# Nanobody variants against a Clp protease subunit

The target was the ATP-dependent Clp protease proteolytic subunit from Mesangiospermae.

Target sequence: MPIGVPKVPFRSPGEEDALWVDVNRLYRERLLFLGQEIDSEISNQLIGLMIYLSIEDNKKDLYLFINSPGGWVIPGIAIYDTMQFVIPDVHTICMGLAASMGSLILVGGKITKRLAFPHARVMIHQPACYFYEAQTIDFILEAEELLKLREMLTKIYVQRTGKSLWIISEDLERDIFMSAMEARLYGIVDIVAI

Starting nanobody, numbered sequentially along the chain: AVQLQASGGGFVQPGGSLRLSCAASGFTFNVFVMGWFRQAPGKEREFVSAISGAGRYTYYADSVKGRFTISRDNSKNTVYLQMNSLRAEDTATYYCARIIRDGDDGYARVDDVDVWGQGTQVTVSS

A model of the two together, with the target as the first chain:
């Protein structure tokens, strides 16, 4: 079974069949959802779905809806890299919140196809601490590796927004929430939906 | 509505000082690069100074470097321009600006500004 199968459908009387069908139908309509904190599990699911849908039809766009406070850096980067790798364009749509690694995924959508709903909030704050998931062992990244990750994230935002390195570097160290229009002006999204 | 209200202009003798203020409203002030431009009669509007959202990075046109100091108070949504050692050639209307694109040389161009203040006149004369 591909890793792209949704893990937790909601069930209720009359909605159980409709919810399952609606999720399968959304999946068939190439609609993907990141509606939680980013960890290895949701990252693997989204990656699997993107790859599967790309293999199924590499000429039809993918749509990734985002409502996420962020999460783990490496799982977030894996989602971002997969979005760049697959042949179909990936639309990103911010609903509610795209913060930290969630905003990295938002900015990673195809240029001209990144969208925020009118009341969405966006924040590009980098995580203060990085951990690897490995056999229940917590690791502390050495300072050199942390700096490399920070530089990589900064470079991505520079490339994707068109803002200068010094502006992105400063803003990644701060807790700033942008409105949808401010995110468009910043260069994180291209369109504010009405 | 996004508004920029500049004040603090006036008449001053050469060598004197003025402090311009620009109060901002209607947007998340500390996200944006803010700056000052000026326009002398018969000339094009030119870049004077810029300051990053947190205030860590500042930039100055060569003609004002060392004499002008830009600063901001994010708690008051206000950007300032302290102008010292004023010269006759500093006579201009000074405009507060919200800058949405920055150059890698630190200068902003008129096309990089999306919101202008109404301007405040600075006149340096004997």
């Amino acid at each position: 079974m591909p890793i792209g199968v949704p893990k937790v459908p909601f069930r209720s009387p009359g909605e159980e069949d409709a919810l399952w069908v609606d999720v399968n139908r959304l999946y068939r309509e190439r609609l993907l959802f990141l509606g939680q904190e980013i960890d290895s599990e949701i990252s693997n699911q989204l990656i699997g779905l993107m790859i599967y849908l790309s293999i199924e039809d590499n000429k039809k766009d993918l749509y990734l809806f985002i409502n996420s406070p962020g999460g783990w850096v490496i799982p977030g980067i894996a989602i971002y890299d997969t979005m760049q790798f697959v042949i179909p364009d990936v639309h990103t749509i911010c609903m509610g919140l795209a913060a930290s690694m969630g905003s990295l995924i938002l900015v990673g959508g195809k240029i001209t196809k990144r969208l925020a709903f009118p009341h969405a909030r966006v924040m590009i704050h980098q995580p203060a601490c990085y951990f690897y998931e490995a056999q229940t062992i917590d690791f502390i990244l050495e300072a050199e590796e942390l700096l490399k990750l920070r530089e990589m994230l900064t470079k991505i935002y520079v490339q994707r927004t068109g803002k200068s390195l010094w502006i992105i570097s400063e803003d990644l160290e701060r807790d700033i929430f942008m409105s949808a229009m401010e995110a468009r002006l910043y260069g994180i999204v291209d369109i504010v939906a009405i | 509505a996004v508004q920029l209200q500049a004040s603090g202009g006036g008449f001053v003798q050469p060598g004197g000082s003025l402090r311009l203020s620009c109060a901002a409203s209607g947007f998340t002030f500390n996200v944006f690069v803010m700056g000052w431009f000026r326009q002398a009669p018969g000339k094009e509007r030119e870049f004077v100074s810029a300051i990053s959202g947190a205030g860590r990075y500042t930039y100055y046109a060569d003609s004002v470097k060392g004499r002008f100091t830009i600063s901001r108070d994010n708690s008051k949504n206000t950007v300032y321009l302290q102008m010292n050692s004023l010269r006759a050639e500093d006579t201009a209307t000074y405009y507060c600006a919200r800058i949405i694109r920055d150059g890698d040389d630190g200068y902003a161009r008129v096309d990089d500004v999306d919101v202008w203040g109404q301007g405040t006149q600075v006149t340096v004369s004997s």

All structures and outcomes here were predicted by computer, and none was measured in an experiment.

## 1. N30G+D102N

In the starting nanobody, N30 in CDR1 made a backbone hydrogen bond to target R174, and D102 in CDR3 hydrogen-bonded to target S164. Together, the mutations were expected to help, and the variant became the working design.

G30 kept the backbone bond, which suggested that the asparagine side chain was dispensable. N102 traded the S164 bond for packing against target W166, while binder R56 stopped packing against target E170. A neutral amide may have suited the tryptophan ring better than a carboxylate, or glycine may have eased the CDR1 turn.

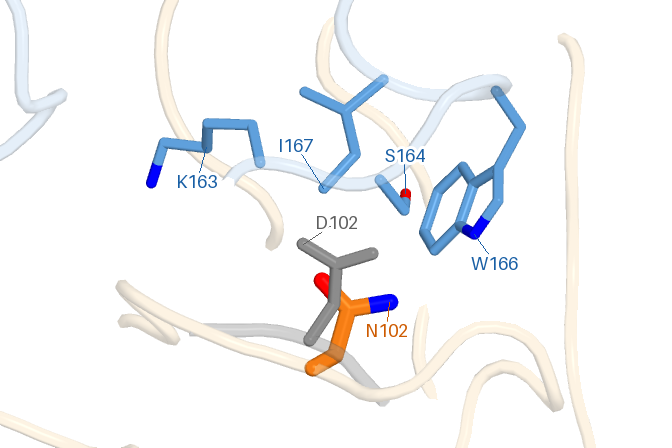
D102N near target K163, S164, W166 and I167, with the old side chain in gray, the new one in orange and target residues in blue. Here and below, any dashes link polar atoms that lie close in one sampled model; the text counts only contacts that most of the models share.

## 2. V33W+R56N

V33 in CDR1 rested against target I167, while R56 in CDR2 made a backbone hydrogen bond to target E170 and a salt bridge with target E173. This pair was expected to hurt badly and was dropped.

The nanobody could no longer be placed reliably, so there were no new contacts to interpret. Tryptophan may have been too large for the valine's space, although R56N could also have contributed.

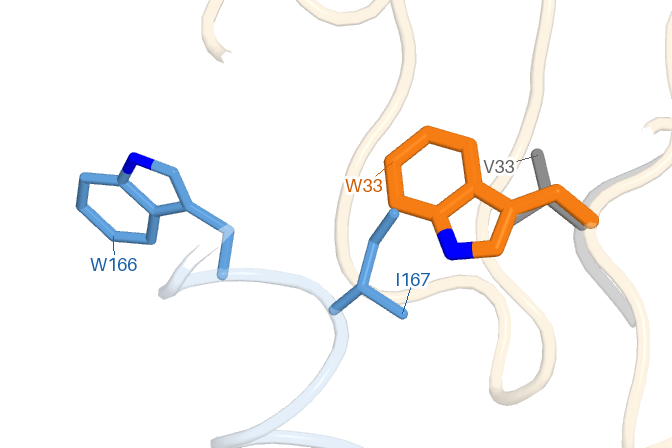
V33W beside target W166 and I167.

## 3. F27S+T28E

In CDR1, F27 only grazed target E182, whereas T28 held it with two hydrogen bonds, one involving the backbone. The variant was expected to hurt severely, and the working design stayed as it was.

No dependable pose emerged. Glutamate at position 28 would have replaced a hydrogen-bond donor with a like charge beside E182, and losing F27 may have removed internal support for the loop.

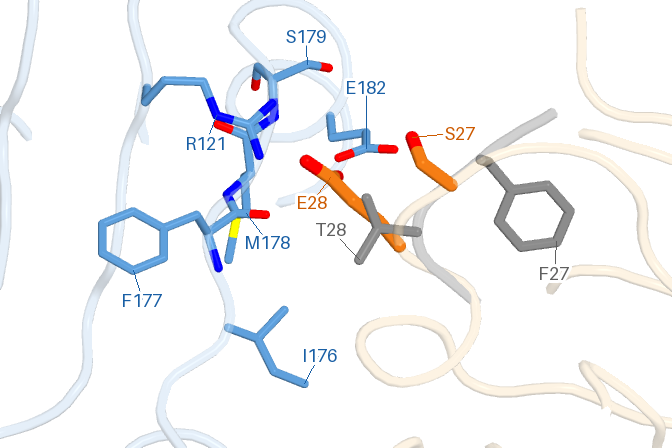
F27S+T28E overlaid on the working design's pose, near target I176, M178 and E182.

## 4. V31Y+G55S

V31 in CDR1 sat against a hydrophobic patch formed by target I176, M178 and Y186, and G55 in CDR2 lay at the edge of target E170. Changing both was expected to do considerable harm, so neither mutation was kept.

The binding mode became uncertain. Tyrosine may have overfilled the patch, or serine may have strained a turn that relied on glycine's flexibility.

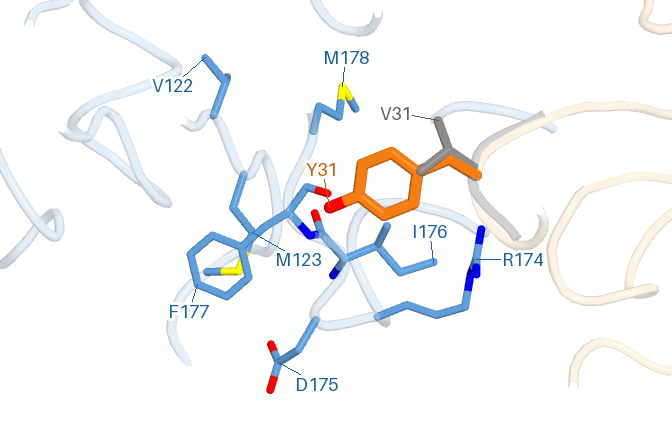
V31Y superimposed on the working design's pose, with target R174, I176, F177 and M178.

## 5. A54H+R98Y

A54 in CDR2 packed against target E170 and R174 and made a backbone hydrogen bond to E170. R98 in CDR3 had only marginal contact with target L185. The mutations were expected to hurt greatly and were set aside.

The prediction did not settle on a convincing complex. A histidine ring may not have fitted where the alanine methyl lay, but an effect of R98Y on the shape of CDR3 was also possible.

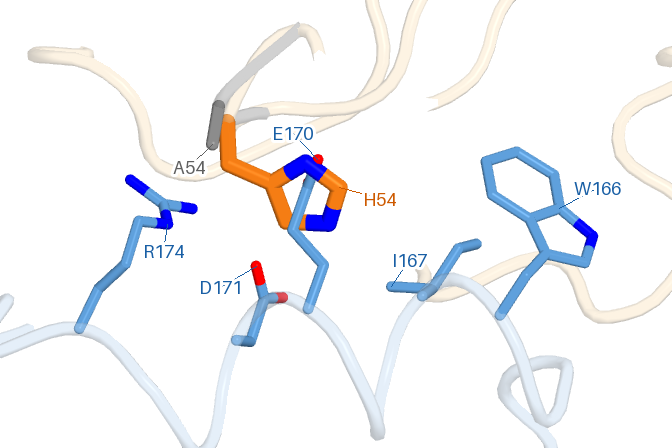
A54H laid onto the working design's pose, near target E170, D171 and R174.

## 6. Y59F+I100V

Y59 in CDR2 brushed target W166, and I100 in CDR3 made a backbone hydrogen bond to target K163. These substitutions were expected to help, and both were carried forward.

F59 now packed against W166, V100 kept the bond to K163, and binder R56 regained its packing against target E170. Removing the hydroxyl may have let the ring settle against the tryptophan, though the smaller side chain at position 100 could have shared in the gain.

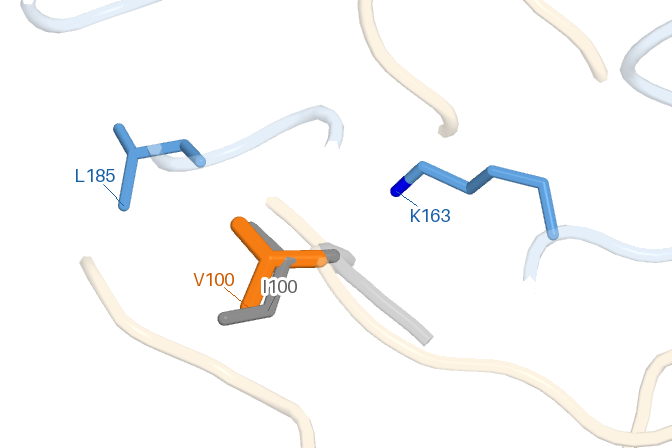
I100V with target K163 and L185.

## 7. R56K+D104N

Binder R56 lay against target E170, made a backbone hydrogen bond to it and formed a salt bridge with target E173. D104 in CDR3 skimmed target S164, L165 and W166. The combination was expected to hurt substantially and was not adopted.

Although both substitutions were conservative, no trustworthy pose remained. The contacts did not explain so large a loss or show which mutation caused it.

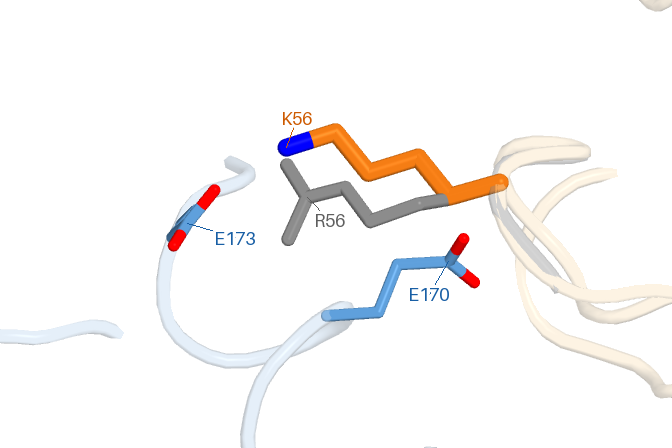
R56K overlaid on the working design's pose, beside target E170 and E173.

## 8. S52D+A54D

S52 in CDR2 packed against target W166 and hydrogen-bonded to target E170, while binder A54 touched target E170 and R174. The two aspartates were expected to hurt badly, leaving the working design unchanged.

The nanobody's position was poorly defined. Repulsion was a plausible cause, since two carboxylates had entered the loop that cradled the negatively charged E170.

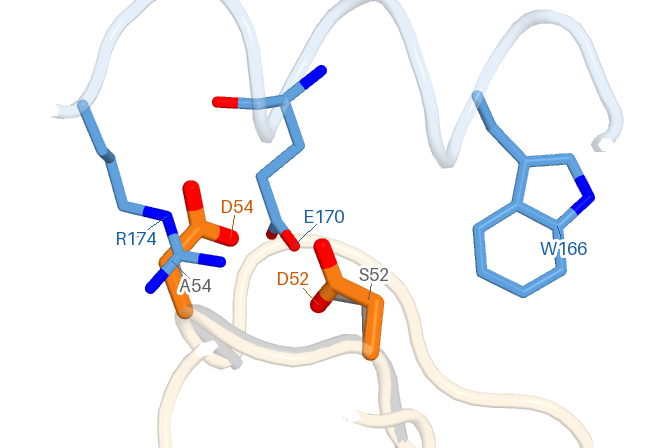
S52D+A54D placed on the working design's pose, with target W166, E170 and R174.

## 9. F59I+G106Y

Binder F59 leaned on target W166, which G106 in CDR3 scarcely reached. This variant was expected to make little difference and was not taken forward.

Neither I59 nor Y106 made a consistent target contact, and binder V33 and N102 also lost their packing against W166. The contacts did not account for the unchanged outcome, but it suggested that some of the packing around W166 was dispensable.

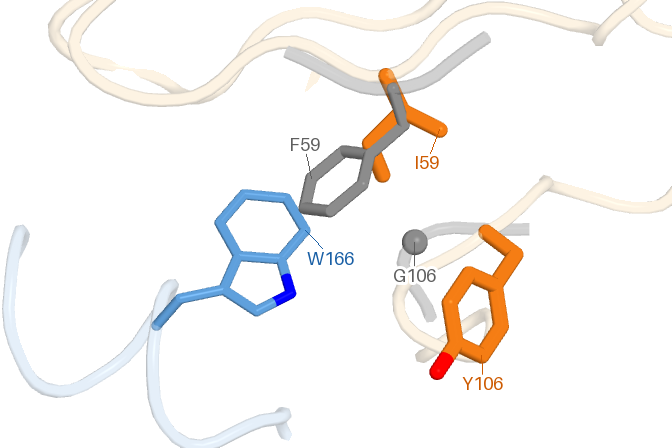
F59I+G106Y with target W166.

## 10. S52T

Binder S52, which touched target W166 and hydrogen-bonded to target E170, was changed alone to threonine. The mutation was expected to hurt severely, so serine stayed.

No reliable complex was predicted, even though threonine retained a hydroxyl. Its extra methyl group probably crowded the site or turned the hydroxyl away from E170. Such a tight fit could also have worked against aspartate in variant 8.

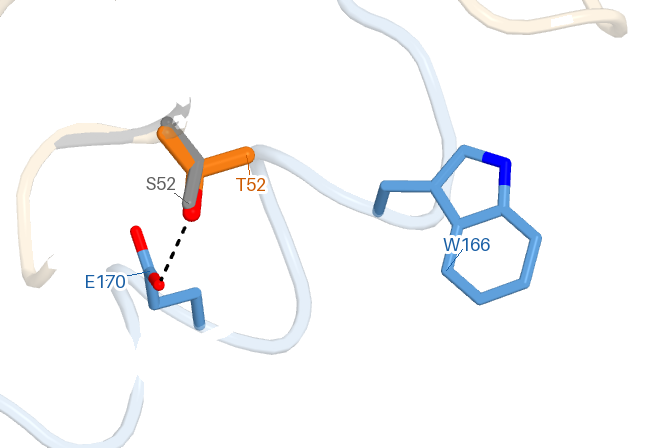
S52T beside target W166 and E170.

## 11. F27K+F32V

In CDR1, F27 made glancing contact with target E182, and F32 packed against target E182 and L185. Replacing both rings was expected to do major harm, and the variant was discarded.

The model found no secure placement. Valine may have been too short to cover the surface beneath F32. However, both variants that replaced F27 fared poorly, so a loss of loop support was another possible explanation.

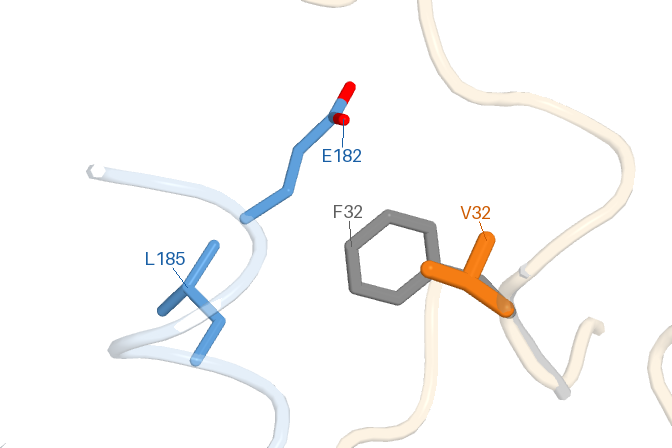
F32V superimposed on the working design's pose, near target E182 and L185.

## 12. V31I

Binder V31, which contacted target I176, M178 and Y186, was lengthened by one carbon. The change was expected to be roughly neutral, and the working design kept valine.

I31 still packed against I176 and M178 but no longer against Y186. The patch appeared to accept either branched aliphatic residue without rewarding the extra bulk.

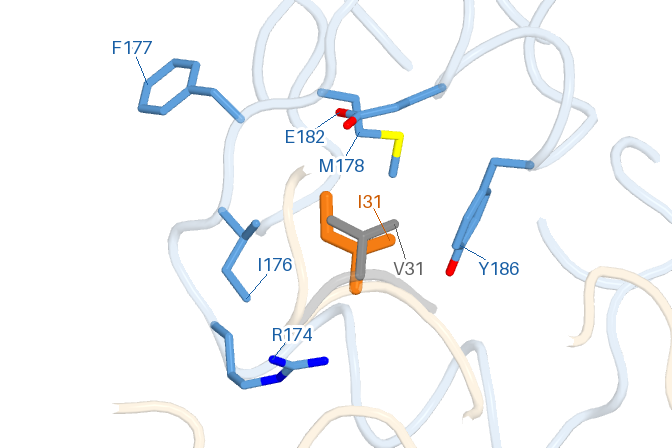
V31I with target I176, M178 and Y186.

## 13. R56H

Histidine replaced binder R56, which had a salt bridge to target E173 as well as packing and a backbone hydrogen bond with target E170. This mutation was expected to help greatly, and it joined the working design.

H56 lost the salt bridge, kept both E170 contacts and added another hydrogen bond to E170. Elsewhere, binder T28 gained packing against target I176, and binder N102 and G103 gained backbone hydrogen bonds to target S164. A compact side chain bonding directly to E170 seemed more valuable than a long one reaching E173, perhaps because it let the other loops sit closer.

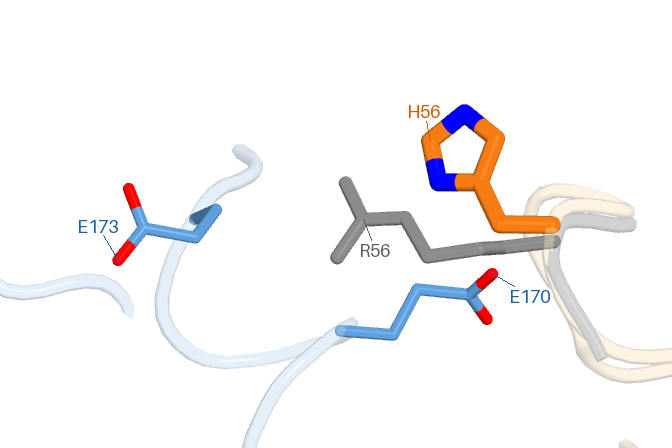
R56H beside target E170 and E173.

## 14. G55L+V100I

Binder G55 lightly touched target E170, and binder V100 made a backbone hydrogen bond to target K163. The pair was expected to hurt considerably and was rejected.

The resulting pose was too uncertain to interpret. Earlier designs had accommodated I100, so leucine in the CDR2 turn was the likelier problem. That reading fitted variant 4, although G55 was never mutated alone.

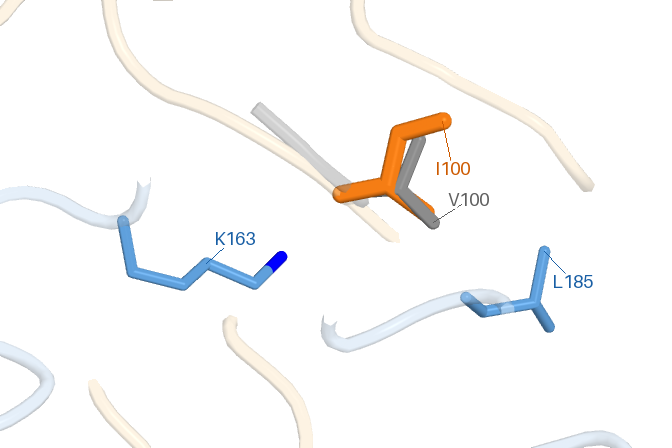
V100I laid onto the working design's pose, with target K163 and L185.

## 15. S52Y

Tyrosine replaced binder S52, which sat against target W166 and hydrogen-bonded to target E170. The substitution was expected to hurt badly and was not retained.

The nanobody had no well-defined position on the target. A site that apparently lacked room for threonine was unlikely to hold an aromatic ring, whose hydroxyl would also have lain far from the serine's.

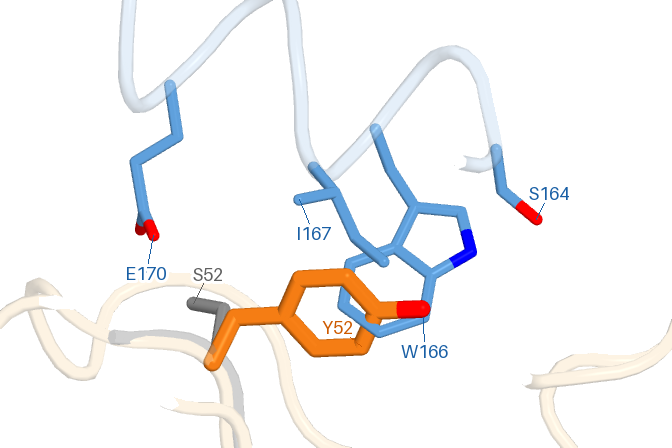
S52Y overlaid on the working design's pose, among target S164, W166, I167 and E170.

## The final design and what the predictions favored

The best design carried N30G+R56H+Y59F+I100V+D102N, from variants 1, 6 and 13. It was predicted to be far better than the starting nanobody, and its interface was modelled with confidence.

Final sequence: AVQLQASGGGFVQPGGSLRLSCAASGFTFGVFVMGWFRQAPGKEREFVSAISGAGHYTFYADSVKGRFTISRDNSKNTVYLQMNSLRAEDTATYYCARIVRNGDDGYARVDDVDVWGQGTQVTVSS

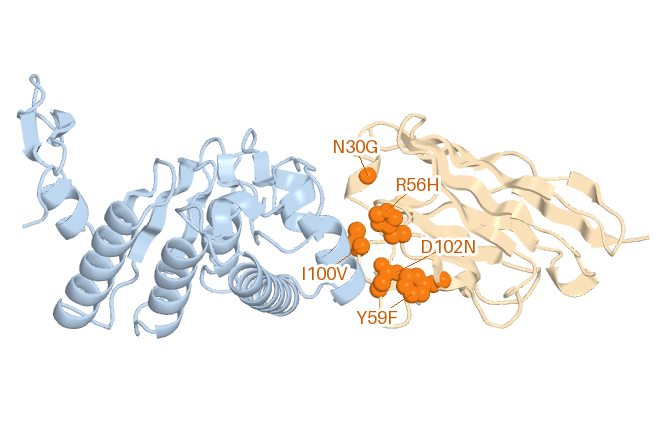
The whole final complex, with the target in pale blue, the binder in pale orange and side chains that differ from the start as orange spheres.

The predictions favored a compact CDR2 wrapped around target E170, with backbone hydrogen bonds from G53, A54 and H56 and further hydrogen bonds from S52 and H56. Single mutations gave the clearest preferences: serine over threonine or tyrosine at binder position 52, and histidine over arginine at 56. Binder V33, S52, Y57, F59 and N102 packed around target W166, although an aromatic ring at 59 did not appear essential.

In CDR1, the favored arrangement had T28 hydrogen-bonding to target E182, valine or isoleucine at position 31 against target I176 and M178, and F32 against target E182 and L185. Binder G30 and V100 held target R174 and K163, respectively, through backbone bonds, and binder N102, G103 and D104 hydrogen-bonded to target S164.

The predictions argued most directly against enlarging binder S52. They also disfavored variants with acidic residues at binder positions 28, 52 or 54, bulky rings at 31, 33 or 54, or replacements for F27, F32 or G55, as well as R56K+D104N. Those warnings came from paired mutations, so the contribution of each position remained uncertain.